Q: The target is a plasmid stabilization system protein from Flavobacterium columnare, possibly just one domain of it. The binder is a nanobody, numbered sequentially rather than by an antibody scheme.

Target: MKNFKLVIKSNAQLDLKENINWYNQQKKGLGKTFYAYVKKKAKQLQNYPYSAENRYLDIRTAVIEKFPYMLHYIVDYNNKTIIILAVLHTSKNPDTHYIK

Starting binder: EVQLVESGGGLVQTGGSLRLSCTASGSDDEFISMGWYRQVPGTQYELVAGILLNGKLKYEDSVKGRFTISRDNAKNTLYLQMNSLKPEDTGMYYCAGIFSVRFKLSWGQGTQVTVSS

The two are predicted to dock like this:
């Protein structure tokens, strides 16, 4: 339960860089604040891997406090690892309601 | 862009069998997880069976022992073998998948399964 490893996949790393850069363009230092809340959520998930709602297949989404973004992640229990796959605006979350 | 196309649905009598197929095209990205969802009209979508991270298999309780999910990587095709079908299995079945490099949830158009008494 405690001490799950954190792996941030390349797509999620790109998401973070883009989001941080965008927020810094809006206000000096805002990207750093955004990243601090991302780190806070990631640390919470390392301690409580299943705390966020399961959405699709084995993907869970965790809300980042103060920002309209979510971490999309999978828990690899066998390897004690939280795998962050994406950091997306809440308007881009996968949802079964998109099935037509 | 990924396209998922389901096939194999149809009308079958109680106790019968069907094999659903889902072929993925238009993607060179690997799937992290794939599965079959179903919707009985007026209800929420539910995961019927999945091949999840590291090949972990998951089945809805009501289909355990009757349904078998499998994958043919060479044909880029996901299968659902449905045996001992019951009227309660009637619904629209959808293939779903999540890619590893470019995170995207993809859904097919669905294939109808109708199980008569």

Where do they meet?

A: Around the target's Tyr56–Leu57–Asp58 loop and strand residues including Ile59, Ile74, Asp76 and Leu85. All three binder CDRs take part, along with some framework. The structures and binding effects here are a prediction model's presumably reasonable guesses, not measurements.

Q: The binder's Met34, in CDR1, grazes the target's Leu57. Judge p.Met34Ser: does predicted binding drop?

A: No, it holds about steady. Ser34 also grazes Leu57, and the pose shifts, trading some contacts for others. The starting design remains the incumbent.

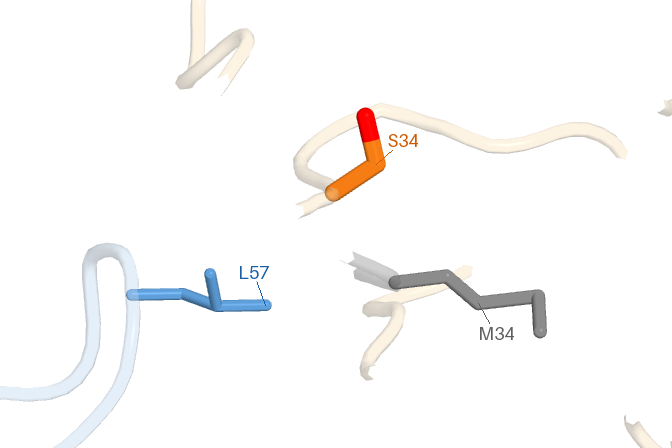
Edit p.Met34Ser beside Leu57, with the old side chain gray, the new one orange and target residues blue. These views use one predicted model apiece and draw its polar contacts as dashes; the text follows the consensus of the predictions, so the two can differ.

Q: Ile98, in the binder's CDR3, packs against the target's Leu57 and Ile59. Does p.Ile98Leu make the binder stickier in the model?

A: No, less sticky. Leu98 keeps Ile59 but loses Leu57, and neighboring contacts rearrange. Moving the side chain's branch outward may spoil the fit.

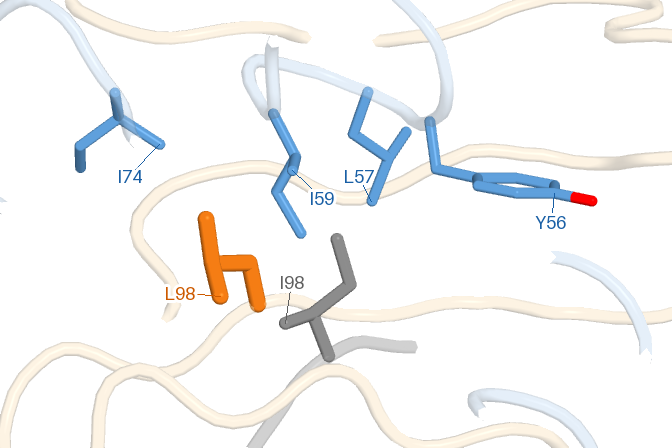
Edit p.Ile98Leu with the target's Tyr56, Leu57, Ile59 and Ile74.

Q: CDR3's Phe103 rests on the target's Ile59, His72, Leu85, Ala86 and Pro94. I'm curious whether p.Phe103Leu holds the target more firmly than the incumbent does.

A: No, less firmly, by prediction. Leu103 keeps those partners except Pro94, so it probably gives up nonpolar surface with nothing in return.

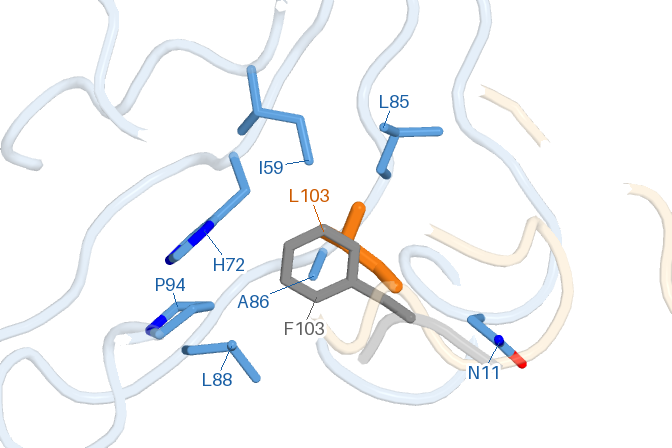
Edit p.Phe103Leu with target residues including Ile59, His72, Leu85 and Pro94.

Q: Asn54, in CDR2, hydrogen-bonds to the target's Asp76. Would the nanobody bind better or worse after p.Asn54Gly?

A: Worse, the model suggests. Gly54 makes no lasting contact, and the binder's Leu105 leaves the target's Pro94. Losing the amide that pairs with the carboxylate is the likely cost.

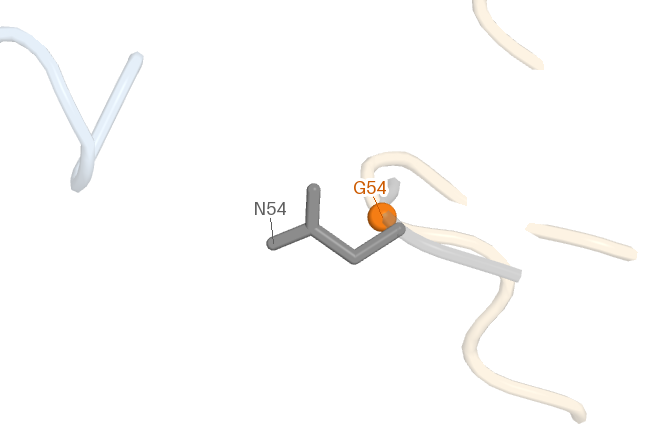
Edit p.Asn54Gly, with the old binder laid onto the new pose.

Q: CDR1's Gly35 just brushes the target's Leu57. Judge p.Gly35Leu: does computed binding drop?

A: Yes, sharply, and the model cannot place the binder reliably. There may be no room for a bulky side chain so near Leu57.

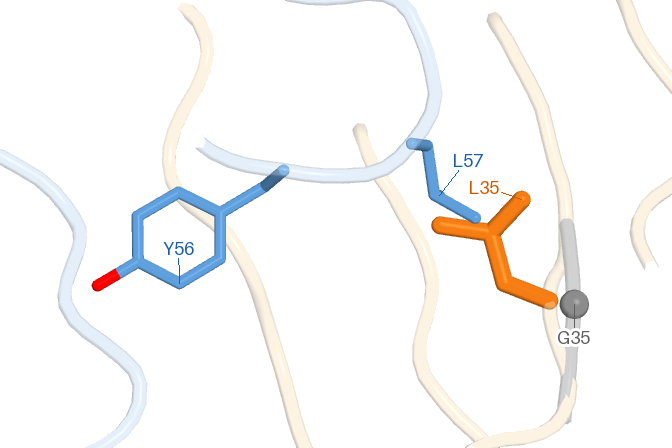
Edit p.Gly35Leu on the earlier pose, near the target's Tyr56 and Leu57.

Q: Ser33, in CDR1, lies against the target's Leu57 and hydrogen-bonds to Asp58. Is p.Ser33Tyr predicted to make the binder stickier?

A: No, less sticky, and the pose is uncertain. Tyrosine has a hydroxyl too, but probably holds it too far out to replace serine's.

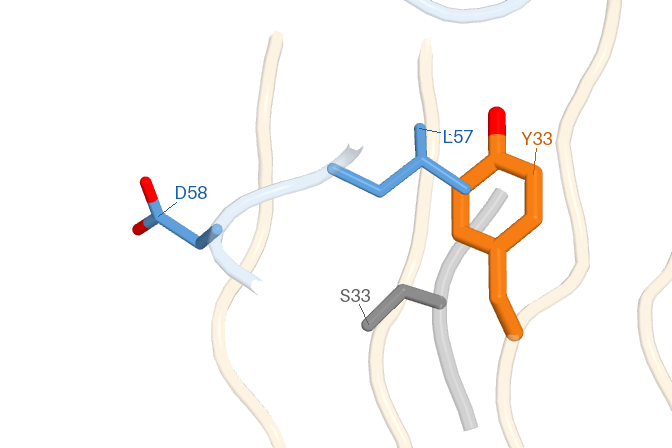
Edit p.Ser33Tyr with the target's Leu57 and Asp58.

Q: CDR1's Ile32 packs against the target's Leu85. I wonder whether p.Ile32Asp leaves the target more firmly bound.

A: No, less firmly in the model. Asp32 only skims Ile74 and Leu85, and a carboxylate likely suits that greasy patch poorly.

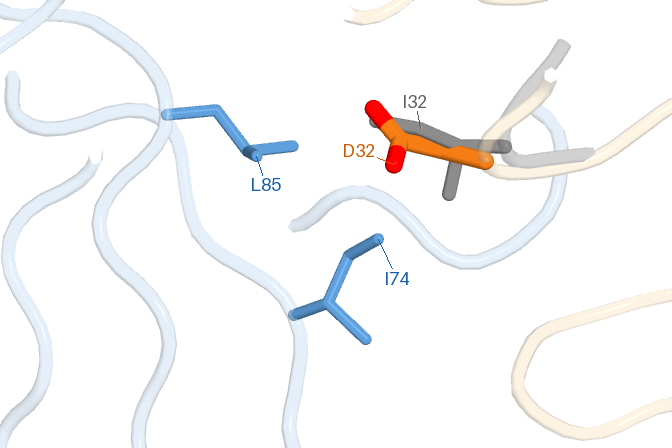
Edit p.Ile32Asp with the target's Ile74 and Leu85.

Q: Gly97, in CDR3, lightly touches the target's Leu57. Would binding be better or worse after p.Gly97Asp?

A: Much worse, by prediction, with no dependable pose. Aspartate presumably forces both bulk and charge into a tight, nonpolar spot.

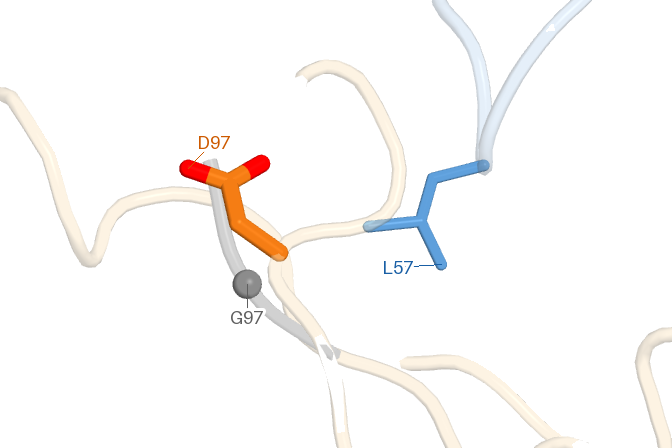
Edit p.Gly97Asp on the earlier pose, beside the target's Leu57.

Q: Back to the binder's Ser33, which meets the target's Leu57 and Asp58. Judge p.Ser33Pro: does predicted binding fall?

A: Yes, steeply, and no convincing arrangement emerges. Proline cannot donate a hydrogen bond to Asp58 and may also distort the backbone.

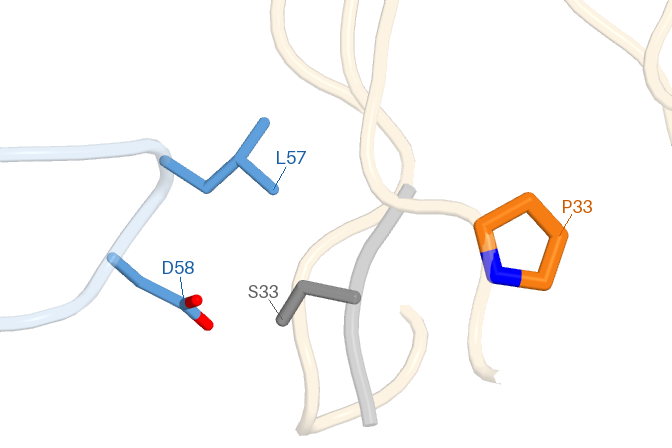
Edit p.Ser33Pro on the earlier pose, with the target's Leu57 and Asp58.

Q: CDR2's Leu53 packs on the target's Ile74 and Asp76, while its backbone hydrogen-bonds to Asp58. Does p.Leu53Val make the binder stickier?

A: No, it is predicted to be far less sticky, and its placement is unreliable. Valine may be too short for that packing, or its branch near the backbone may disturb the hydrogen bond.

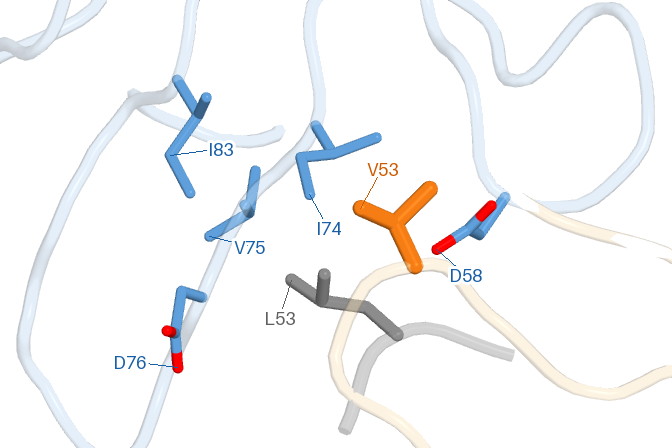
Edit p.Leu53Val with target residues including Asp58, Ile74 and Asp76.

Q: The binder's Ile98 sits against the target's Leu57 and Ile59. I'm curious whether p.Ile98Val grips more firmly than the incumbent.

A: Yes, more firmly, by prediction, and it becomes the incumbent. Val98 packs on Tyr56 and Ile59. The binder's framework Tyr45 gains packing on the target's Tyr98, plus backbone hydrogen bonds with Tyr98 and Lys100. Unlike leucine, valine keeps isoleucine's branch point while trimming bulk, which may let the binder settle closer.

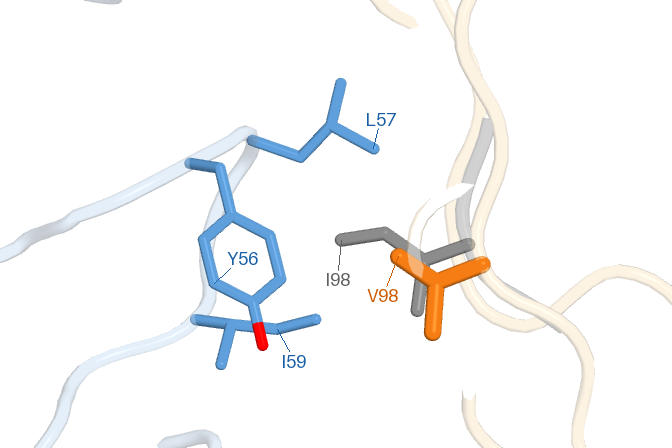
Edit p.Ile98Val with the target's Tyr56, Leu57 and Ile59.

Q: CDR2's Leu52 lies against the target's Leu57 and Asp58. Would the Val98 incumbent bind better or worse after p.Leu52Ile?

A: Worse, apparently, in the model. Ile52 keeps Asp58 but loses Leu57, suggesting that shape matters here as well as hydrophobicity.

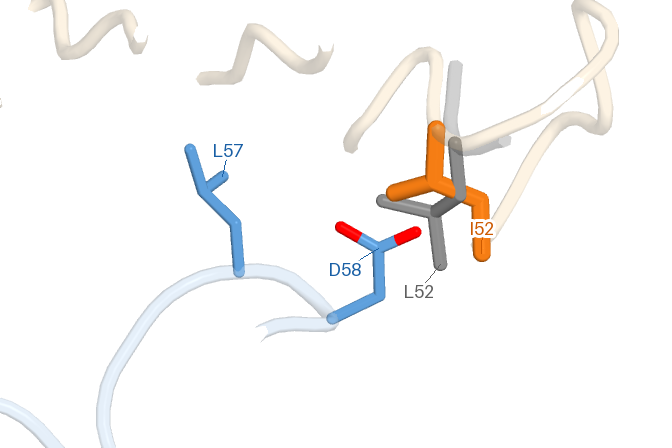
Edit p.Leu52Ile with the target's Leu57 and Asp58.

Q: The binder's Gly97 still brushes the target's Leu57. Judge p.Gly97Asp alongside Val98: does computed binding drop?

A: Yes, heavily, again without a trustworthy pose. A smaller neighbor seems not to make aspartate any more welcome.

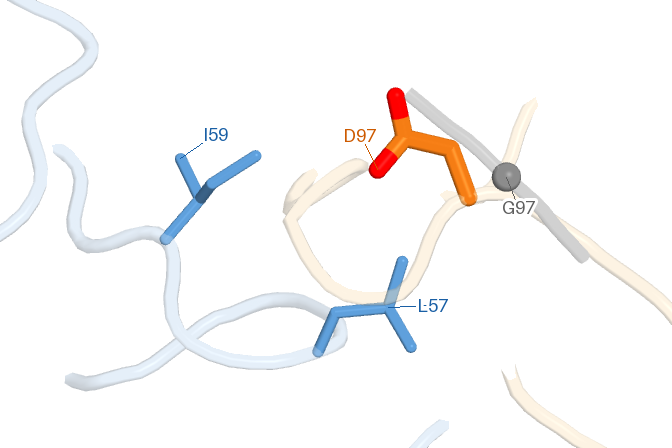
Edit p.Gly97Asp on the earlier pose, with the target's Leu57 and Ile59.

Q: The binder's Ser33 still touches the target's Leu57 and bonds to Asp58. Does p.Ser33Asp make it stickier?

A: No, far less sticky by prediction, and the model finds no clear docking. A carboxylate would likely repel Asp58. Like tyrosine and proline, it fails to offer a short hydrogen-bond donor.

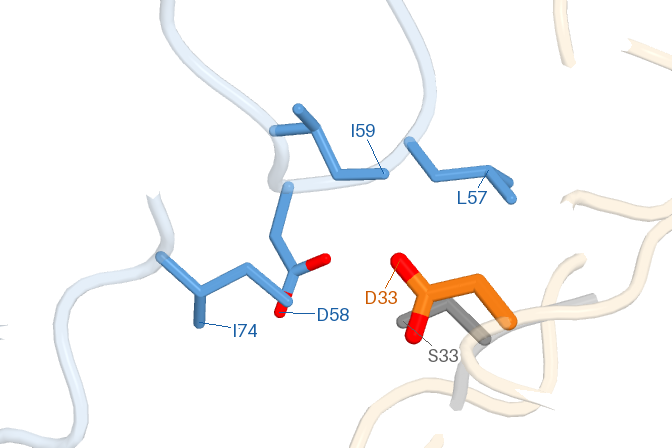
Edit p.Ser33Asp with the target's Leu57, Asp58, Ile59 and Ile74.

Q: In the incumbent, Phe103 packs against the target's Tyr56, His72, Leu85, Ala86 and Leu88. I wonder whether p.Phe103Thr holds the target more firmly.

A: Yes, more firmly in the model, so it becomes the incumbent. Thr103 packs on Lys9 and Leu85, hydrogen-bonds to Asn11 through both backbone and side chain, and bonds to Leu85's backbone. The binder's Ile32 loses its packing on Leu85, and Tyr45 its backbone bonds. The new polar contacts probably outweigh those losses, whereas leucine, tried before Val98, shrank the side chain without adding a hydroxyl.

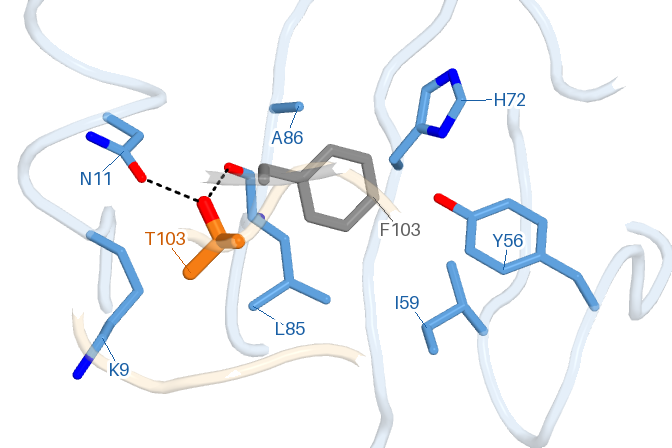
Edit p.Phe103Thr with target residues including Lys9, Asn11, His72 and Leu85.

Q: The binder's Leu52 still packs on the target's Leu57 and Asp58. Would the Val98–Thr103 incumbent bind better or worse after p.Leu52Trp?

A: Much worse, by prediction. Trp52 touches the same residues, but the binder's Thr103 loses its backbone bond to the target's Asn11. The large ring may nudge the binder out of place, though the contacts hardly explain so large a drop.

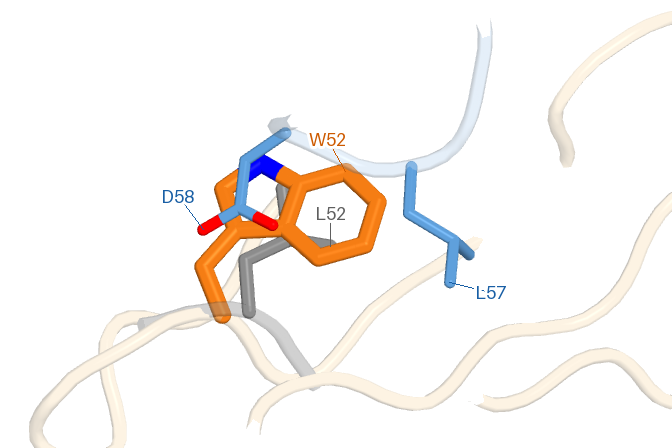
Edit p.Leu52Trp with the target's Leu57 and Asp58.

Q: The binder's Ile32 now only skims the target's Ile74 and Leu85. Judge p.Ile32Asp here: does predicted binding drop?

A: Yes, it drops. Asp32 has no stable contact, and the pose shifts. CDR2 gains packing on the target's strands, but the binder's Ser33 loses Leu57 and Asp58, and its Tyr37 no longer packs on Leu57. As before, charge seems ill suited beside this nonpolar patch.

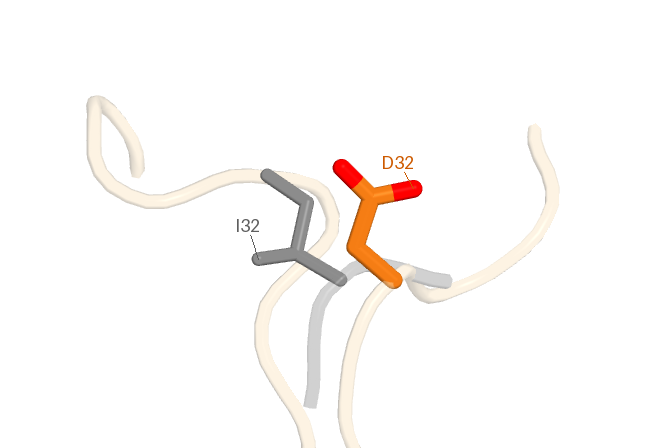
Edit p.Ile32Asp, with the old binder laid onto the new pose.

Q: Which design is best overall?

A: The one carrying p.Ile98Val and p.Phe103Thr. It is predicted to bind far better than the start, with moderate confidence in the modelled interface.

Final binder: EVQLVESGGGLVQTGGSLRLSCTASGSDDEFISMGWYRQVPGTQYELVAGILLNGKLKYEDSVKGRFTISRDNAKNTLYLQMNSLKPEDTGMYYCAGVFSVRTKLSWGQGTQVTVSS

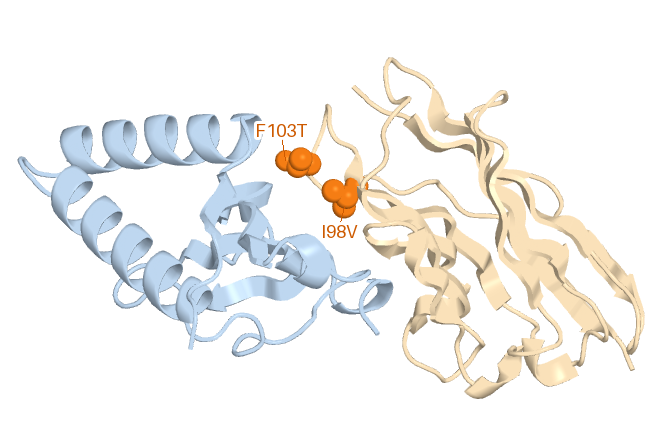
The final complex, with the target pale blue, the binder pale orange and the changed side chains as orange spheres.

Q: What does this target want from a binder?

A: The predictions favor a close fit around the target's Leu57 and Asp58. The binder's Ser33 supplies a small hydrogen-bond donor, Leu52 packs on both residues, and framework Tyr37 packs on Leu57 and bonds to its backbone. Leu53 bonds to Asp58 through its backbone and reaches Ile74, while Asn54 offers Asp76 a polar partner.

In CDR3, they favor compact Val98 against the target's Ile59, and Thr103, whose small, polar side chain suits Asn11 and the Leu85 backbone. Leu105, never varied, covers the target's Tyr56 and Pro94.

On the binder, they argue against aspartate at 32, 33 or 97, bulk at 33 or 35, proline at 33 and glycine at 54. Even similar hydrophobic residues are not interchangeable: the model disfavors isoleucine or tryptophan at 52, valine at 53, and leucine at 98 or 103.